Scientist: The target is a bacterial type II toxin-antitoxin system RelE/ParE family toxin: MSRSLAFRRQARQEFDAAGDWYERERSGLGQAFLAEVERVLQRVVSNPEAFPEVLEGIRKAVIKRFPYCLYFRIRGEVIVVLAVFHSARNPAVWRTRK

The starting minibinder is: SLEVLKQFNEFELIILNLMAQELEDGYPLDYNKMDDDAKAAYDKLRSKGYDVSQFTSDQVFEELQKFHQ

A model of the two together, with the target as the first chain:
Amino acid sequence: MSRSLAFRRQARQEFDAAGDWYERERSGLGQAFLAEVERVLQRVVSNPEAFPEVLEGIRKAVIKRFPYCLYFRIRGEVIVVLAVFHSARNPAVWRTRK
Amino acid sequence: SLEVLKQFNEFELIILNLMAQELEDGYPLDYNKMDDDAKAAYDKLRSKGYDVSQFTSDQVFEELQKFHQ
């Protein structure tokens, strides 16, 4: 049984911003980012409990080809995406975007 | 008190935002179930004299948005 996806407002805003940033870096890179995120979300929907918790009830999925992570919780038959943000391992990259 | 958030980098603010969202949804924070990165962000805020409950997720998110221009 597949679950549905829901993005909280903050997560949608950040996801859109990341895609826009990559597209400004190179034409087509934003589309590659969106496709990779979609692939990861398909894995999350299929087996959400395989992803490690960062807090009780909140799980993290790594976007391997881009320095981003998805944070989500399971809410019945819905996967709620709480955040889509730059990886903790590379915070300095975003400082120049101020 | 919102000025303290300016002392946090983007990653730390992401973690604090998730914690604030949890509290707003009625889920208590359990330090022992935080990973190392979450503990570090939590501890840094506490060391400055603040608790996550003193901020809304929108307040933290607003500070995050400044990294994106």

All structures and outcomes here are computed, not measured.

The first trial edits the binder with M19I and E22Y. Is binding tightened or loosened?

Colleague: Seemingly neither, in the prediction. I19 rests against target L55, which methionine only grazed. Y22 adds packing against target L55 and E56 but gives up the salt bridge to R73. These changes may offset each other, and the starting design remains the incumbent.

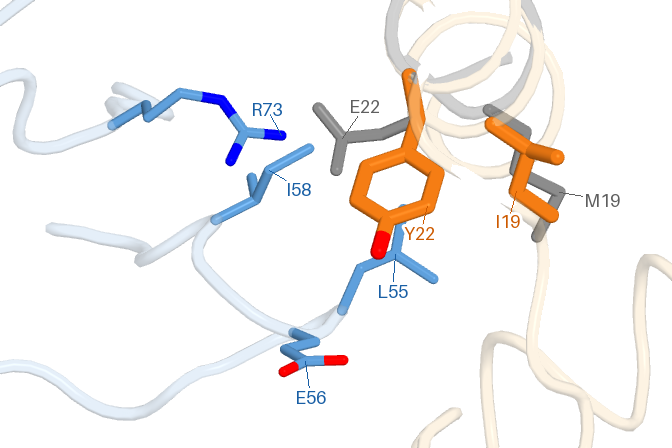
Binder edits E22Y and M19I, with old side chains gray, new ones orange, and target L55, E56, I58 and R73 blue. Each close-up shows one of several predicted models, with close polar atoms joined by dashes; the discussion ignores those that don't recur across predictions.

Scientist: Is the variant with Q21N, L64E and F67D a poorer binder than the incumbent?

Colleague: Yes, it is predicted to be poorer. Q21 hydrogen-bonds to target Q10 and the L82 backbone, and L64 lies against target F85. Asparagine may fall short, and glutamate may suit that ring poorly, but the variant has no reliable placement to confirm either.

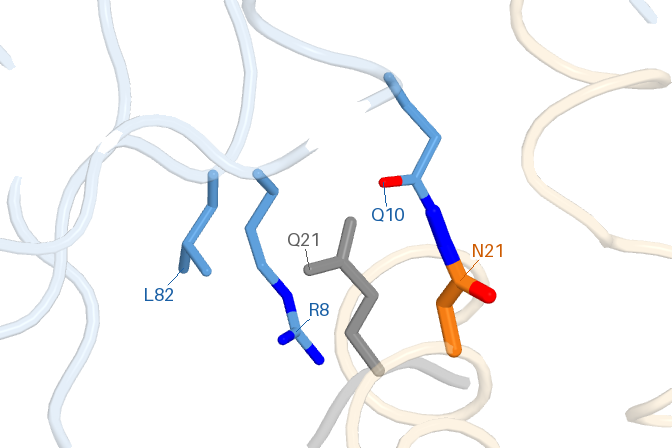
Binder edit Q21N with target R8, Q10 and L82.

Scientist: Explain what I14L and D35F do to binding.

Colleague: They impair predicted binding. I14 contacts target F85, while D35 packs against target V54 and shares a backbone hydrogen bond with it. Altered branching or a bulky ring could disturb these contacts, though the new arrangement is uncertain.

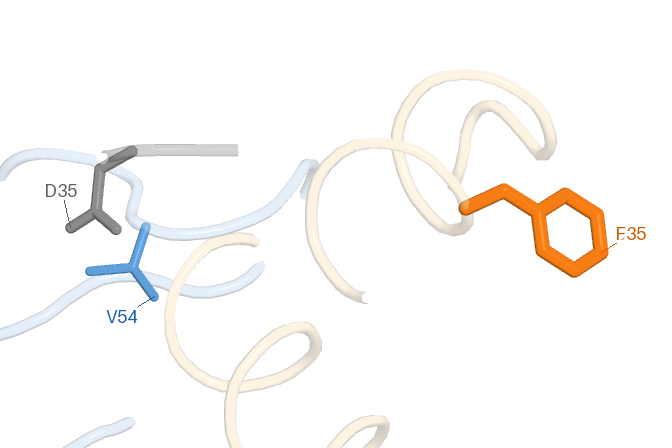
Binder edit D35F, overlaid on the incumbent's pose, with target V54.

Scientist: Are I14A and L64Q expected to increase affinity?

Colleague: Yes, a large increase is expected, making this the incumbent. A14 still contacts target F85, while Q64 only brushes it. Binder F11 now meets that ring, and binder N17 and S57 hydrogen-bond to target R8, although Q21 and D25 in the binder lose polar contacts. Less bulk near F85 may let the binder settle better, but neither edit is tested alone.

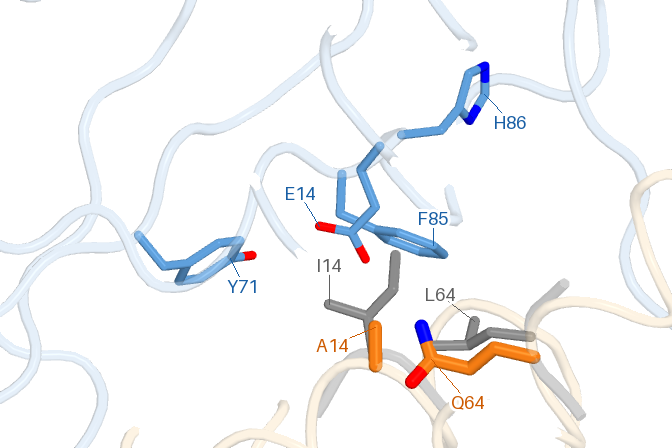
Binder edits I14A and L64Q with target E14, Y71, F85 and H86.

Scientist: Quick sanity check on E10M, E63H and F67N: gain, loss, or wash?

Colleague: A large predicted loss. In the incumbent, E10 touches target F85, E63 forms a salt bridge with target R97, and F67 lies against that arginine. None of the replacements keeps a consistent contact, suggesting that the lost charge pairing or packing matters.

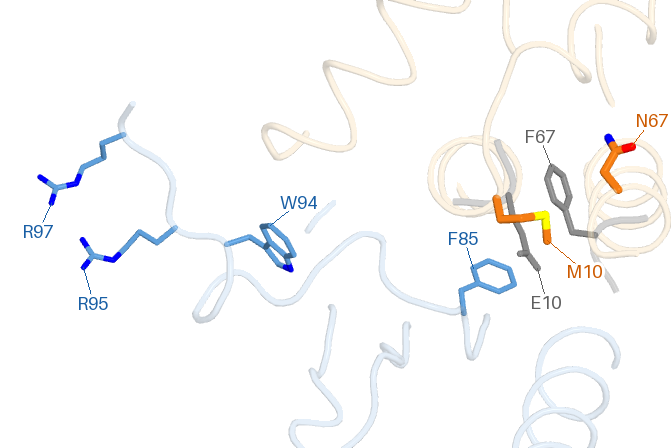
Binder edits E10M and F67N with target F85, W94, R95 and R97.

Scientist: With L18I, E22Y and F67Y, is binding tightened or loosened?

Colleague: Greatly loosened, by the look of the prediction, with no dependable binding geometry. L18 sits in a hydrophobic patch formed by target I58, Y71 and L82, where isoleucine's branch near the backbone may fit badly. E22Y also removes the charge that pairs with target R73, although it was tolerated alongside M19I.

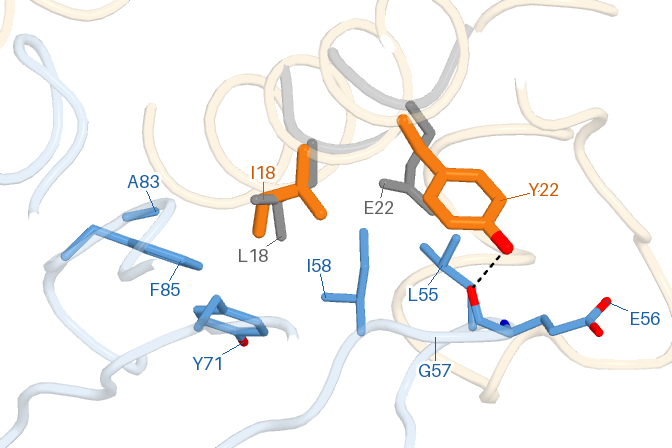
Binder edits L18I and E22Y with target L55, E56, I58, Y71 and F85.

Scientist: Does the variant with F11G, L18D and A38Y bind more poorly than the incumbent?

Colleague: Yes, far more poorly in the model, which cannot place it convincingly. Glycine removes the ring that meets target F85 and A88, and aspartate brings charge to the hydrophobic patch. Either could be costly, as could tyrosine's bulk near target V54 and L55.

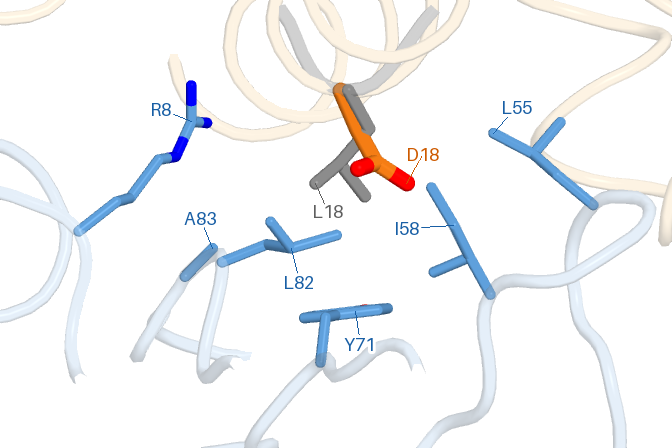
Binder edit L18D, overlaid on the incumbent's pose, with target I58, Y71 and L82.

Scientist: Explain how M19I and D35V affect binding.

Colleague: They severely impair predicted binding and leave the pose unresolved. The incumbent's M19 rests on target L55, and its D35 pairs backbones with target V54. Both replacements branch close to the backbone, which might strain the helix or loop presenting those contacts.

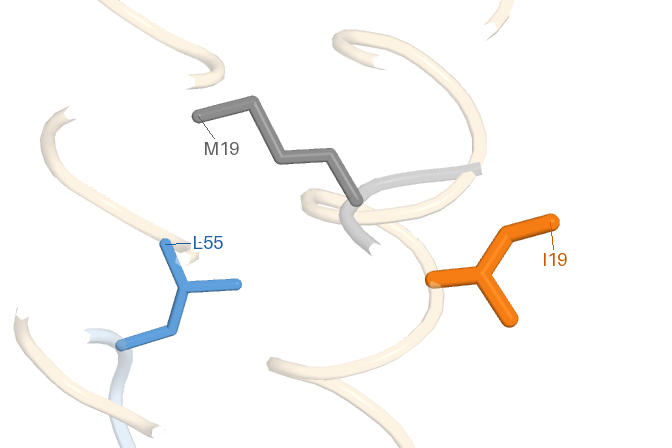
Binder edit M19I, overlaid on the incumbent's pose, with target L55.

Scientist: Should we expect A14G, D35S and Q64K to increase affinity?

Colleague: Yes, an increase is expected, and all three carry forward into the new incumbent. K64 forms a salt bridge with target E14, which glutamine hardly reached. G14 only skims target F85, while binder I15 and L18 now pack against it, perhaps because glycine leaves room. S35 keeps the backbone bond to target V54. The binder's N17 and S57 lose their bonds to target R8, and the net gain cannot be assigned to one edit.

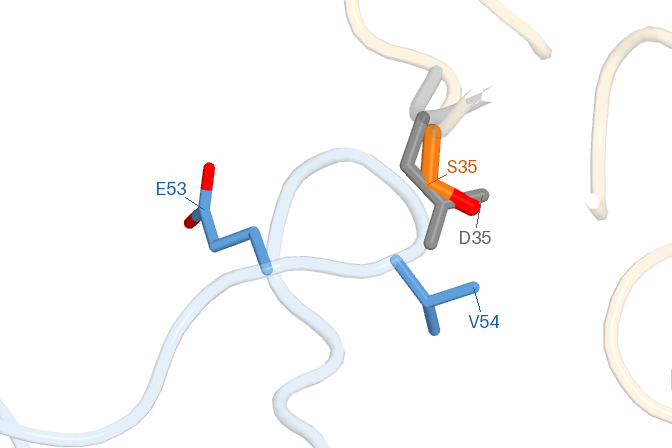
Binder edit D35S with target E53 and V54.

Scientist: G14K with N17H: gain, loss, or wash?

Colleague: A heavy loss, as computed. Lysine puts a long, charged chain where glycine leaves space beside target F85, and histidine may not reproduce N17's hydrogen bond to target Q10. Without a trustworthy pose, both explanations remain inferences.

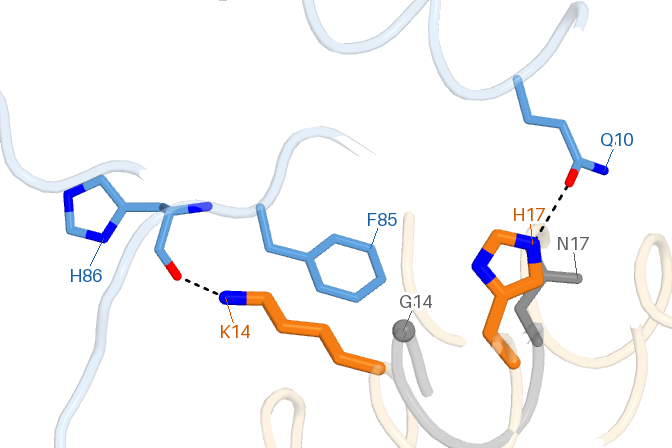
Binder edits N17H and G14K with target Q10, F85 and H86.

Scientist: Do L18F and K66E tighten or loosen binding?

Colleague: They are predicted to loosen it sharply. F18 keeps leucine's partners and adds target A83, but binder F11, I15 and Y27 lose contact with target S87, F85 and R73, respectively. The larger ring may wedge its neighbors away. K66E also reverses a charge that was just within reach of target R97.

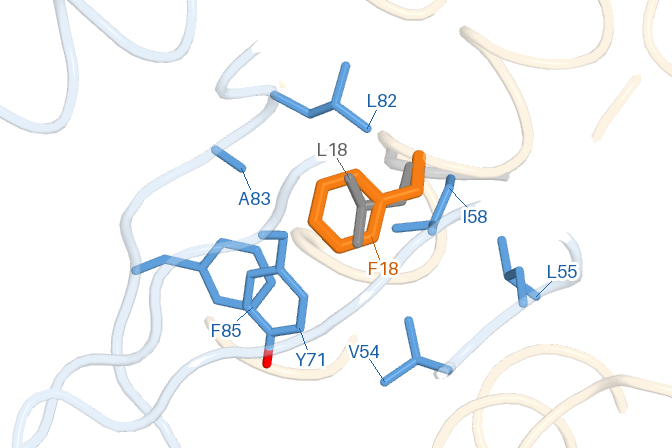
Binder edit L18F with target I58, Y71, L82, A83 and F85.

Scientist: Is the I15Y, Q21Y and Q69Y variant a poorer binder than the incumbent?

Colleague: Yes, much poorer by prediction, with no clear docking position. I15 packs against target F85, and Q21 hydrogen-bonds to target R8 and Q10, so tyrosine could crowd either site. Binder Q69 has no lasting contact to help explain the result.

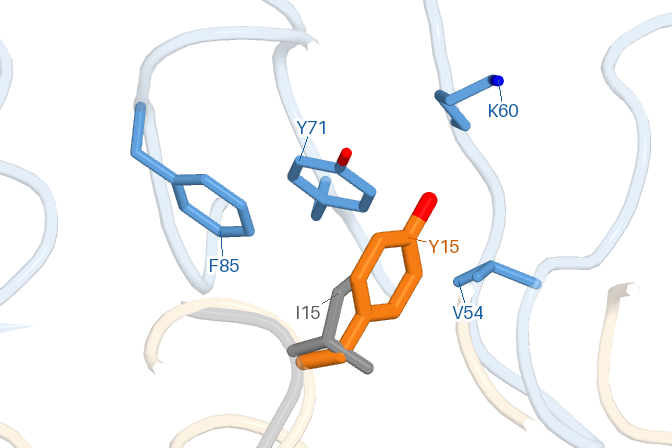
Binder edit I15Y, overlaid on the incumbent's pose, with target V54, K60, Y71 and F85.

Scientist: What do D30N and F61I do to binding?

Colleague: They impair it in the model. D30N removes a negative charge near target E56, which sounds helpful, but binder K33 loses its salt bridge to that residue. F61 spans target Q10, Q13 and E14, whereas I61 reaches only Q10. A broad ring probably covers that helix better.

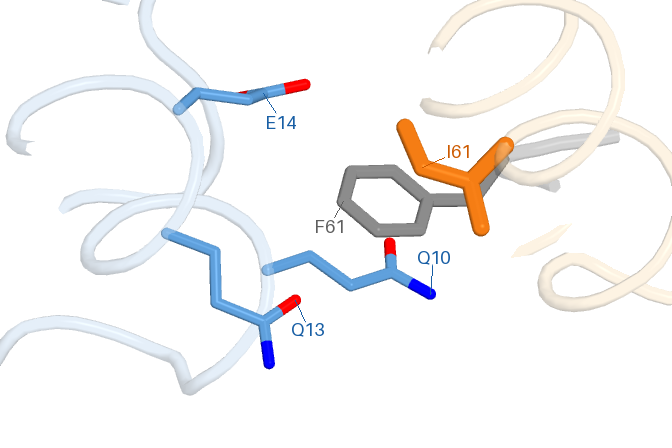
Binder edit F61I with target Q10, Q13 and E14.

Scientist: Are N17F, L18V and E22Y expected to raise affinity?

Colleague: No, a steep decrease is expected, and the pose is uncertain. The edits remove the groups that hydrogen-bond to target Q10 and pair with target R73. Valine may also be too short for the patch that leucine fills.

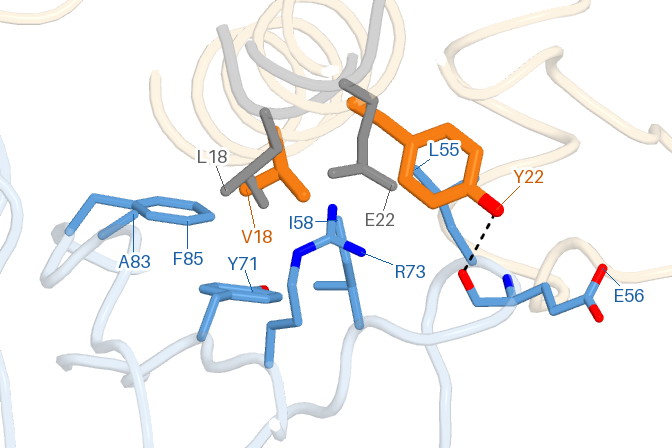
Binder edits L18V and E22Y with target I58, Y71, R73 and F85.

Scientist: Quick check on F11E, D58E and H68N: gain, loss, or wash?

Colleague: A large predicted loss, with the binder shifting position. F11's packing against target F85, S87, A88 and W94 disappears, as do D58's salt bridge to target R9 and hydrogen bond to target Q10. Binder I15 and L18 lose packing too. Glutamate probably substitutes poorly for the ring, and its extra length may misplace the charge at 58.

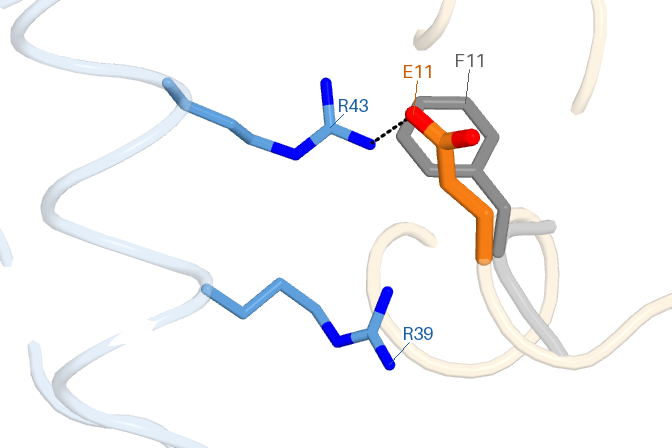
Binder edit F11E, with the old binder overlaid on the new pose, and target R39 and R43.

Scientist: With G14E and D25N, does binding tighten or loosen?

Colleague: It loosens greatly in the prediction, and no convincing pose emerges. Glutamate at binder position 14 may crowd target F85, while neutral asparagine cannot keep D25's salt bridge to target R8.

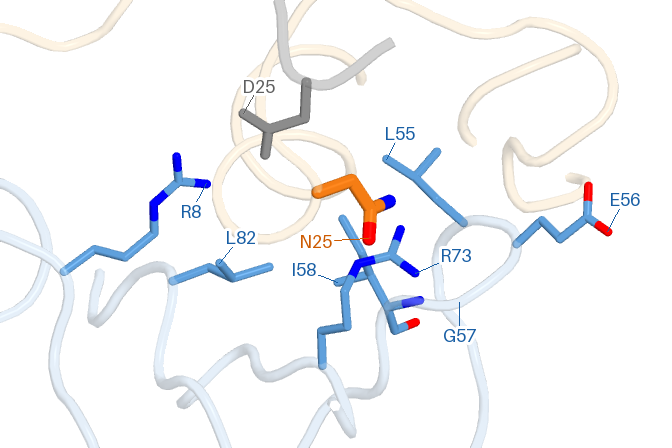
Binder edit D25N, overlaid on the incumbent's pose, with target R8, I58, R73 and L82.

Scientist: Which design comes out best overall?

Colleague: The incumbent carrying I14G, D35S and L64K relative to the start. It is predicted to bind far better than the starting design, with a confidently modelled interface.

Its sequence is: SLEVLKQFNEFELGILNLMAQELEDGYPLDYNKMSDDAKAAYDKLRSKGYDVSQFTSDQVFEEKQKFHQ

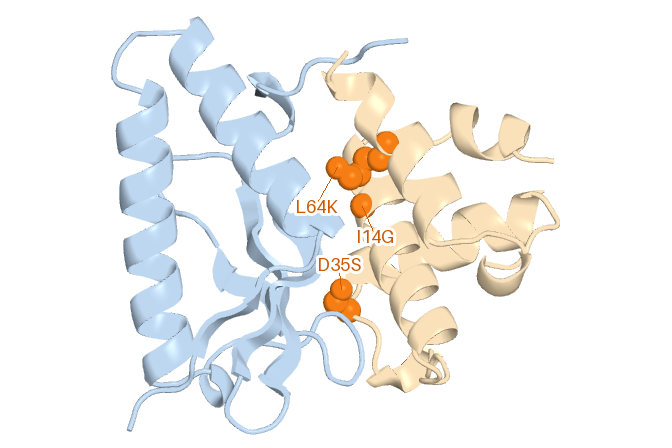
The final complex, with the target pale blue, the binder pale orange, and side chains that differ from the start as orange spheres.

Scientist: What does this target want from a binder?

Colleague: The predictions favor a hydrophobic center around target F85, with an aromatic ring at binder position 11, isoleucine at 15, leucine at 18 and a very small residue at 14. Binder F61 covers the target helix, and serine or aspartate at 35 supports backbone pairing with target V54.

Around that center they favor complementary polar groups: binder N17 and Q21 for target Q10, and binder E22, D25, D58 and K64 for target R73, R8, R9 and E14, respectively.

They disfavor long charged residues at 14, losing the rings at 11 or 61, reshaping or charging 18, and hydrophobic replacements at 35. Because every trial combines edits, each single-position preference remains an inference.